Interviewer: The target is archease from Planctomycetota: MYEMFEHTADLGIHVRAATLESLLVDAARGLTAVIATDPGRIEPTVEEHFAVAGADPAWLLLDWVAEVHAAFEVRRMLFRDFEVAVSESGLEATARGERYDPARHSLAHEVKAVTQHDLAVQPTADGWEARFIVDI

The starting binder is a nanobody, numbered sequentially along its chain: EVQLQESGGGLVQAGGSLRLSCAASGSISEILQMGWYRQAPGKQREVVAVILIGLAPWYVDSVKGRFTISRDNAKNTVYLQMNSLKPEDTAVYYCNVQEADNPYELEWGKGTLVTVSS

The two are predicted to dock like this:
Amino acid sequence: MYEMFEHTADLGIHVRAATLESLLVDAARGLTAVIATDPGRIEPTVEEHFAVAGADPAWLLLDWVAEVHAAFEVRRMLFRDFEVAVSESGLEATARGERYDPARHSLAHEVKAVTQHDLAVQPTADGWEARFIVDI
Amino acid sequence: EVQLQESGGGLVQAGGSLRLSCAASGSISEILQMGWYRQAPGKQREVVAVILIGLAPWYVDSVKGRFTISRDNAKNTVYLQMNSLKPEDTAVYYCNVQEADNPYELEWGKGTLVTVSS
């Protein structure tokens, strides 16, 4: 006999910034803070580059934070410093950090996925705001 | 530093049209974002329209189909064409910009008054 039930173990990340580019930086910082307990202990010694295509700010955010998540899940890279440039083709980013070191980095949550559930990105009176959900 | 000058405000009858302009001057790097915001008396400032390089313009729902934002990159100028104006569009309208070399803040204009009489 099997039973199905709803499971709602999610974590929401709210981001506010003056520009879309700084919003995308802070979204990546927010995801990193879900993964690592002290992002300040990440040394920015290794540089990685990212490109995400698209013209919709919400899908740009989702794909961007998914790239940061995949960098940890696949390559065990943790980033502290981010630069994001938005252009006609989407975004390009530079992230600086280091490979996860269990002697120096404490992990907080296992992030299973970055989801499109309740994904929102929009201008505000003071700049931009976003909301996205991660499965933990 | 960028300085912004709005123009084109004034008094107009309901159903009428206005075109706002905002020219950026001074030491200008490439402008990535331009926008129009408004503040009605006794209310908080709200976003009206935003245009970024490479993205479709964004509009608040209350102005969709009536207002059009556009930019002239050669003149570093943003426009807001306002058609089918309503009394509730009465506000001080502000422009802002984001320069390419300043990803953390916007520069704001001083505003232009739009009054829509019924």
């Amino acid at each position: 006999m099997y039973e199905m039930f709803e499971h709602t173990a999610d974590l929401g990340i709210h981001v506010r910034a003056a520009t879309l580019e700084s919003l995308l930086v802070d979204a990546a910082r927010g995801l990193t803070a879900v993964i690592a307990t002290d992002p300040g202990r990440i040394e920015p010694t290794v540089e990685e580059h990212f490109a995400v295509a698209g013209a919709d700010p919400a899908w740009l955010l989702l794909d961007w934070v998914a790239e940061v998540h995949a960098a940890f899940e696949v390559r065990r890279m943790l980033f502290r410093d981010f630069e994001v440039a938005v252009s006609e083709s989407g975004l390009e980013a530079t992230a600086r950090g280091e490979r996860y070191d269990p002697a120096r980095h404490s992990l907080a949550h296992e992030v299973k996925a970055v989801t499109q559930h309740d994904l929102a990105v929009q201008p505000t009176a003071d700049g931009w705001e976003a909301r996205f959900i991660v499965d933990i | 530093e960028v300085q912004l000058q709005e123009s084109g405000g004034g008094l107009v009858q309901a159903g009428g049209s206005l075109r706002l302009s905002c020219a950026a001057s001074g030491s200008i790097s490439e402008i990535l974002q331009m926008g129009w915001y408004r503040q009605a008396p006794g209310k908080q400032r709200e976003v009206v329209a935003v245009i970024l390089i490479g993205l479709a313009p964004w509009y608040v729902d209350s102005v969709k189909g009536r207002f059009t934002i556009s930019r002239d990159n050669a003149k570093n100028t943003v426009y807001l064409q306002m058609n089918s104006l309503k009394p509730e569009d009465t506000a001080v309208y502000y422009c802002n910009v984001q320069e390419a070399d300043n990803p953390y803040e916007l520069e704001w204009g001083k505003g232009t008054l739009v009054t829509v009489s019924s």

Designer: Every structure and binding outcome here comes from prediction, not measurement.

Interviewer: The first round is Q33Y+L55G+W58Y. Binder Q33 hydrogen-bonds to target W128, L55 rests against target A55 and P57, and W58 against target P123. What happens?

Designer: It scores far below the starting design, which remains the template, the best design so far. No reliable binding arrangement emerges, so there are no new contacts to interpret, and no single replacement can be blamed.

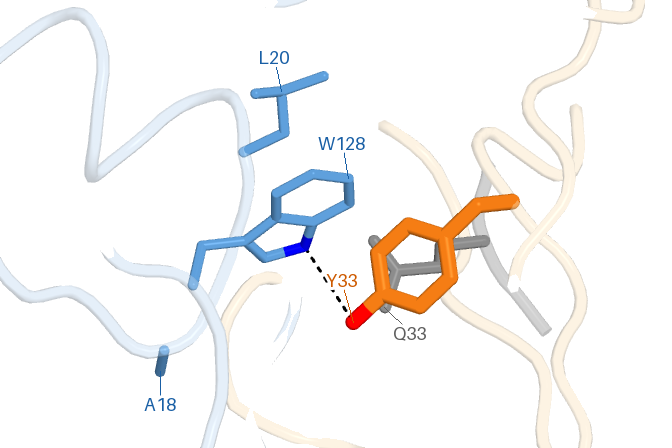
Q33Y beside target A18, L20 and W128, with the old side chain gray, the new one orange and target residues blue. In every panel, a dashed line is a polar contact in that particular model; a bond that most other predictions lack is treated as absent in the text.

Interviewer: What about L32K, in CDR1? The leucine only grazes target E21.

Designer: That is predicted to improve binding, and K32 joins the template. The lysine forms a salt bridge with target E21, on a helix, and a hydrogen bond to the backbone of target V86, on a strand. Its charged tip probably helps by satisfying polar partners that leucine cannot.

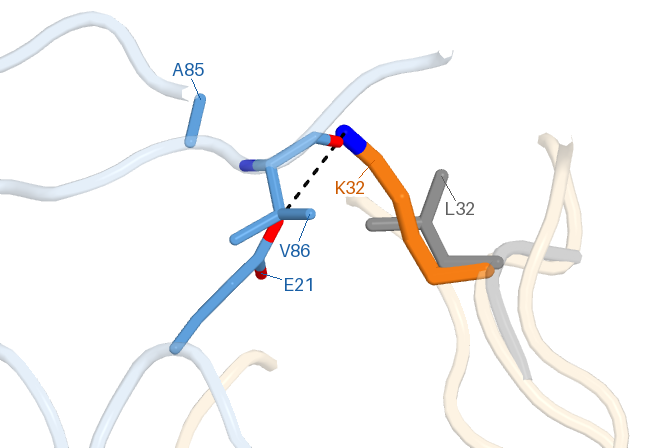
L32K with target E21, A85 and V86.

Interviewer: Next is L52I+Q98L+Y104S. Binder L52 touches target L20 and W128, Q98 touches target T19 and hydrogen-bonds to E21, and Y104 lies against target S22.

Designer: Predicted affinity decreases, so the template stays. I52 keeps the same partners, but L98 retains only target T19, and S104 just brushes target A18. Despite gains around binder L55 and A56, binder R45 loses its bonds to target A125 and D126, and binder P103 its bond to target T19. The lost polar contacts may explain the drop, though the replacements aren't separated.

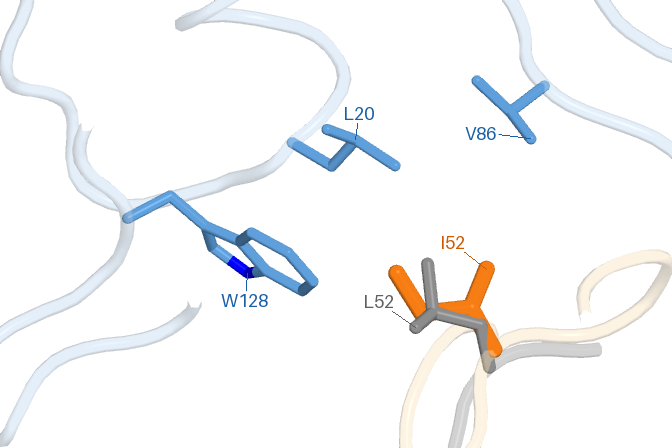
L52I with target L20, V86 and W128.

Interviewer: And G54R, in CDR2? This binder glycine hardly reaches target E88.

Designer: It is computed to be unfavorable and isn't kept. The arginine lies against target E88 without forming a salt bridge. That contact may be too little to repay restraining a long side chain, or giving up glycine's backbone freedom, in this version of the loop.

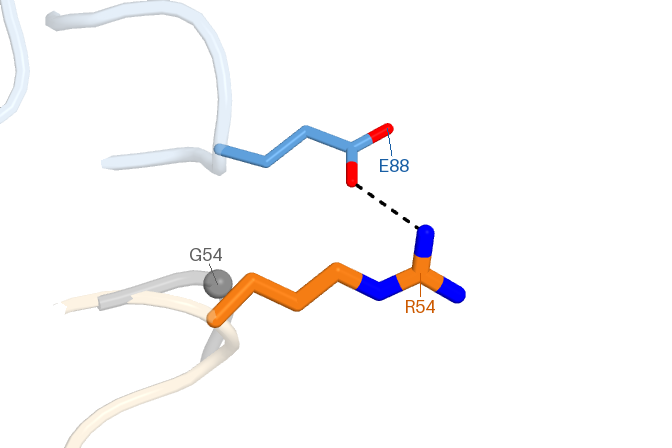
Binder G54R beside target E88.

Interviewer: Next door is L55F. In the current template, the leucine contacts only target A55.

Designer: This scores above the template and is carried forward. The phenylalanine reaches target A55, D56, P57, L60 and V86. Its broad ring probably covers this largely nonpolar patch, where loop, helix and strand meet, more fully than leucine does.

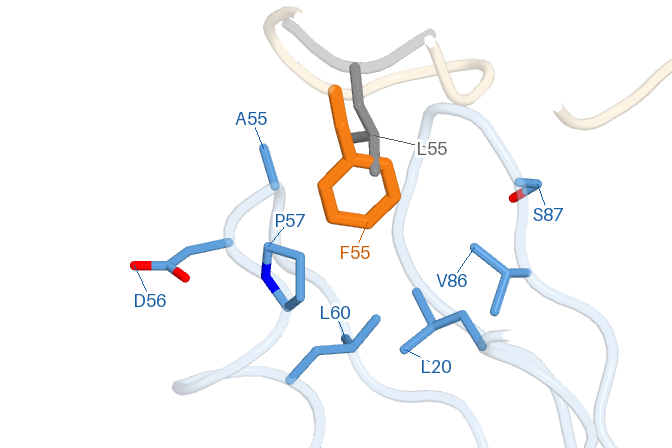
L55F among target L20, A55, D56, P57, L60, V86 and S87.

Interviewer: How does G54I+F55L+L106Q fare? Binder G54 skims target A55 and E88, F55 covers the patch you just described, and L106 in CDR3 rests on target A18 and T19.

Designer: It is expected to hurt badly, and the template is unchanged. The prediction cannot place the binder with confidence. Losing the ring plausibly contributes, but the other replacements may matter too.

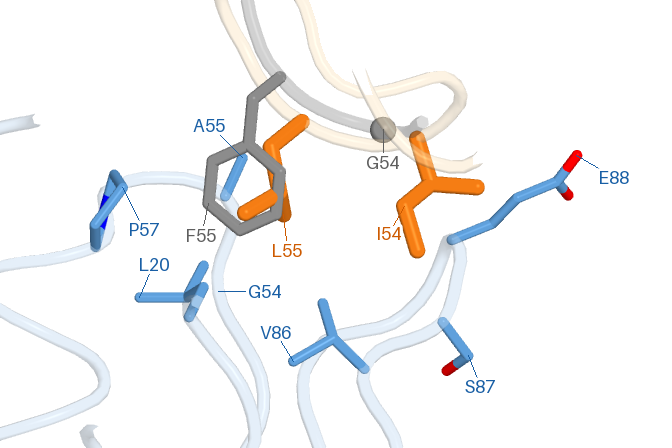
Binder G54I+F55L near target L20, A55, P57, V86 and E88.

Interviewer: Then comes E30T+F55L+E99T. Neither binder glutamate has a stable target contact, while F55 sits on its patch around target P57.

Designer: The combination scores below the template and is dropped. Neither threonine engages the target, and L55 reaches only target A55 and P57. That smaller footprint is the likeliest cause, consistent with L55F alone, although removing the charges could have an indirect effect.

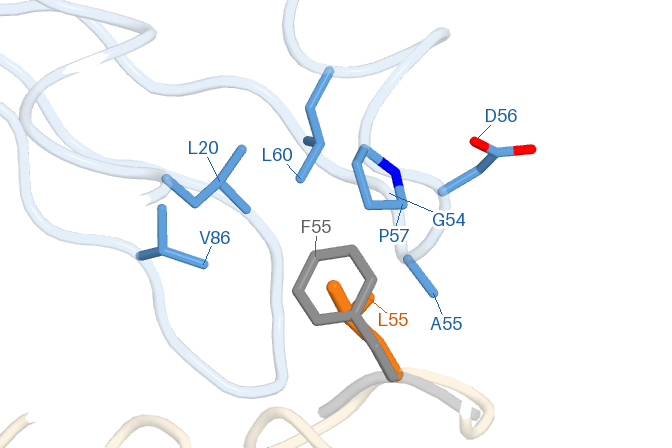
F55L with target A55, D56, P57, L60 and V86.

Interviewer: What about I28S+I31F+G54R? The two CDR1 isoleucines make no lasting contact with the target, and binder G54 lightly touches target A55 and E88.

Designer: Predicted affinity increases, and all three enter the template. S28 and F31 don't consistently touch the target either. R54 hydrogen-bonds to the backbones of target G54 and E88 and leans on target G90. Binder I53 gains target S87, while binder L52, F55 and Y104 lose target L20, V86 and E21, respectively.

Arginine suits the exposed carbonyls of loops, yet G54R alone is unfavorable in the earlier template. The difference might come from F55 or from the CDR1 replacements, so the credit belongs to the combination.

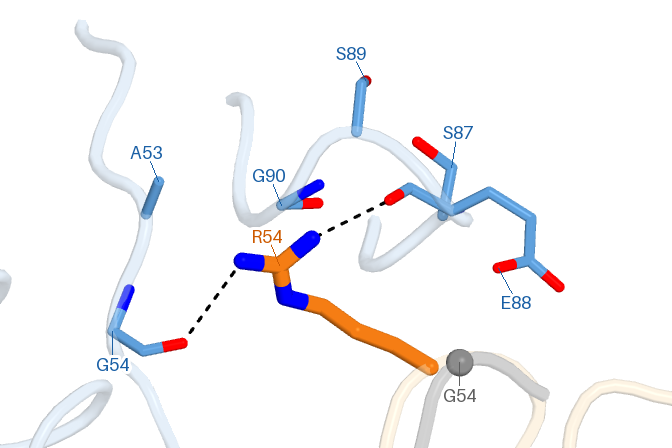
Binder G54R with target A53, G54, S87, E88, S89 and G90.

Interviewer: The next round is V50T. This CDR2 valine sits against target P123.

Designer: It is predicted to impair binding, so valine stays. Threonine still touches target P123, and binder L52 even regains target L20, so the contacts alone don't explain it. The two side chains are similar in shape, which suggests a cost for putting a hydroxyl against the nonpolar proline ring.

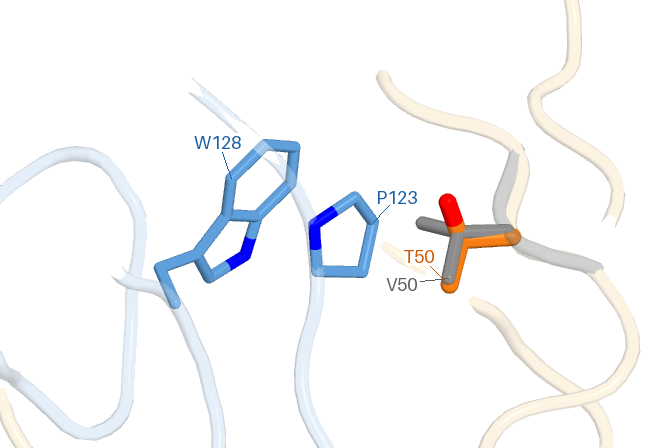
V50T beside target P123 and W128.

Interviewer: And Y104Q, in CDR3? The tyrosine now has only glancing contact with target A18, T19 and S22.

Designer: It scores about level with the template, which keeps its tyrosine. Glutamine skims the same residues, and binder L52 again picks up target L20. The ring seems to contribute little here.

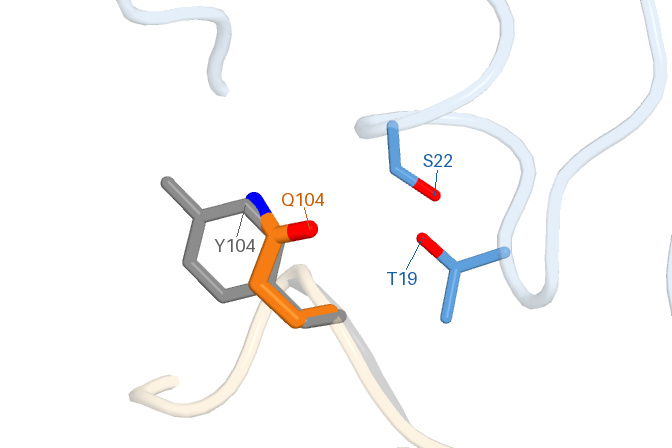
Y104Q beside target T19 and S22.

Interviewer: Consider F31I+R54G+W58F. Binder F31 has no regular partner, R54 bonds to the backbones of target G54 and E88 and touches G90, and W58 lies on target P123.

Designer: Together they are computed to be unfavorable, and none is kept. I31 finds no partner, binder G54 only grazes target A55 and E88, and F58 still meets target P123. Elsewhere the binder gains contacts with target T19, L20 and V86, but V47, L52 and I53 lose theirs with target T124, W128 and S87, respectively. Removing the side chain at 54 and shrinking the ring at 58 could both contribute.

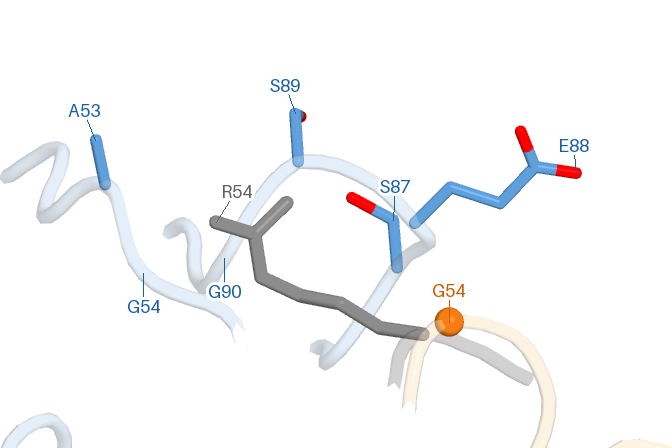
Binder R54G with target A53, G54, S87, E88, S89 and G90.

Interviewer: What does W58V do by itself, where the tryptophan rests on target P123?

Designer: Predicted affinity decreases, and W58 is retained. Valine still reaches target P123 and binder L52 gains target L20, but binder V47 loses target T124. The wide indole probably covers the proline better and may help seat the nearby framework.

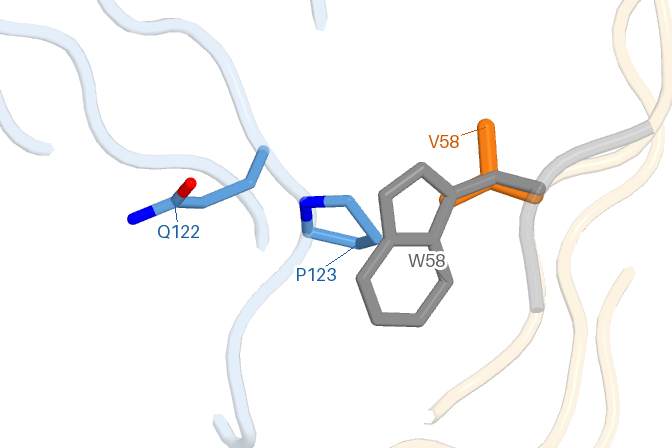
W58V beside target Q122 and P123.

Interviewer: How about R54V? The arginine has those backbone hydrogen bonds to target G54 and E88, plus its contact with target G90.

Designer: Predicted binding is essentially unchanged, and the template keeps R54. Valine gives up the hydrogen bonds and nestles against target S87 and E88. Compact packing can apparently substitute for them, so a positive charge doesn't seem necessary here.

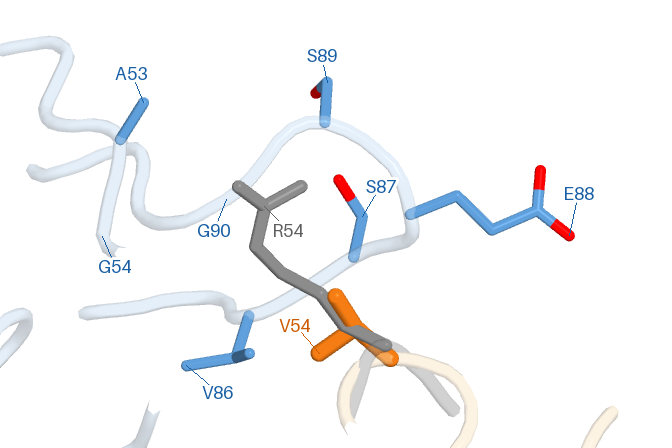
Binder R54V with target A53, G54, V86, S87, E88 and G90.

Interviewer: Next is L52N. In the template, this CDR2 leucine contacts target W128.

Designer: The computed effect is about neutral, and leucine stays. Asparagine only brushes target L20. Binder R54 adds a hydrogen bond to the backbone of target A53 and a contact with target E88, while binder Y104 gains packing against target E21 and binder K32 loses it. These adjustments may offset the missing leucine contact, or that contact may be worth little.

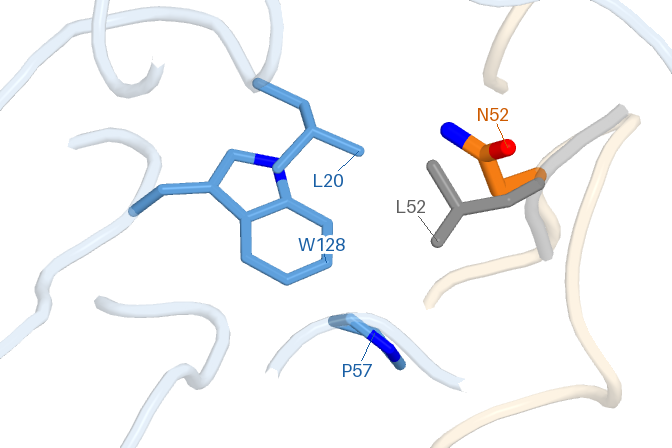
L52N with target L20, P57 and W128.

Interviewer: And Y104E, at the tyrosine that skims target A18, T19 and S22?

Designer: It is expected to make little difference, so the template stands. Glutamate makes the same faint contacts. As with glutamine, the side chain is probably too peripheral for its chemistry to matter much.

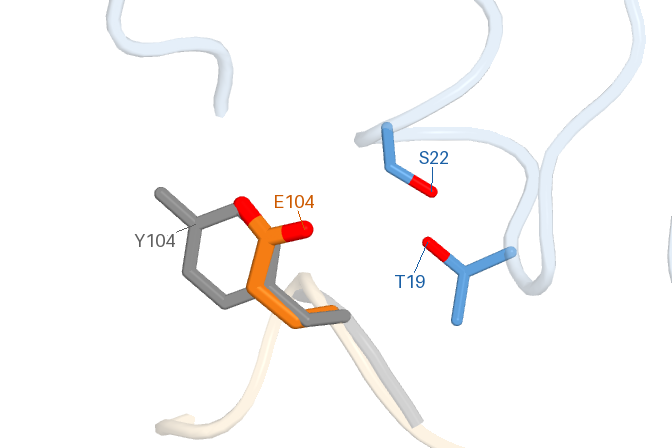
Y104E beside target T19 and S22.

Interviewer: Which design comes out best overall?

Designer: The one carrying I28S+I31F+L32K+G54R+L55F. It scores far above the starting nanobody, and its interface is predicted with confidence.

Its sequence is: EVQLQESGGGLVQAGGSLRLSCAASGSSSEFKQMGWYRQAPGKQREVVAVILIRFAPWYVDSVKGRFTISRDNAKNTVYLQMNSLKPEDTAVYYCNVQEADNPYELEWGKGTLVTVSS

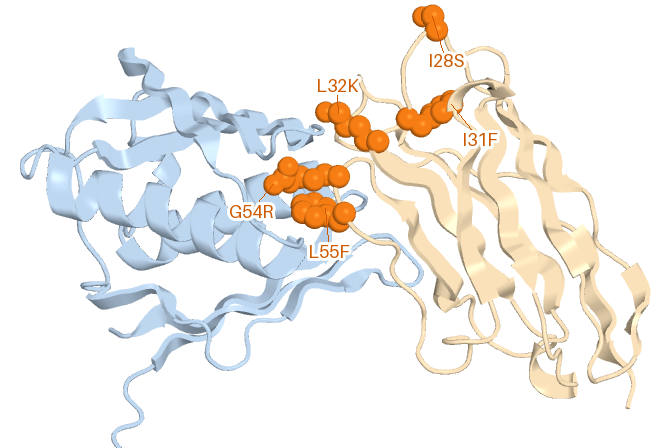
The whole final complex, with the target pale blue, the binder pale orange and the side chains that differ from the start as orange spheres.

Interviewer: So what does this target want from a binder?

Designer: The predictions favor lysine at binder position 32, pairing with target E21 and the V86 backbone, and phenylalanine at 55, covering the patch around target P57. Each is supported by a single replacement. Against target P123, they prefer nonpolar valine at binder position 50 and bulky tryptophan at 58. With binder S28, F31 and F55 present, arginine and valine serve about equally at 54. Binder position 52 tolerates asparagine, and 104 accepts glutamine or glutamate.

The modelled interface also keeps a set of polar contacts, none probed alone. Binder Q33 bonds to target W128, framework Y37 and R45 hold the target loop from T124 to D126, and CDR3 residues Q98 and P103 engage target T19, E21 and S22. The predictions favor leaving those in place, and avoiding a smaller side chain at binder position 55 or 58 or a polar one at 50.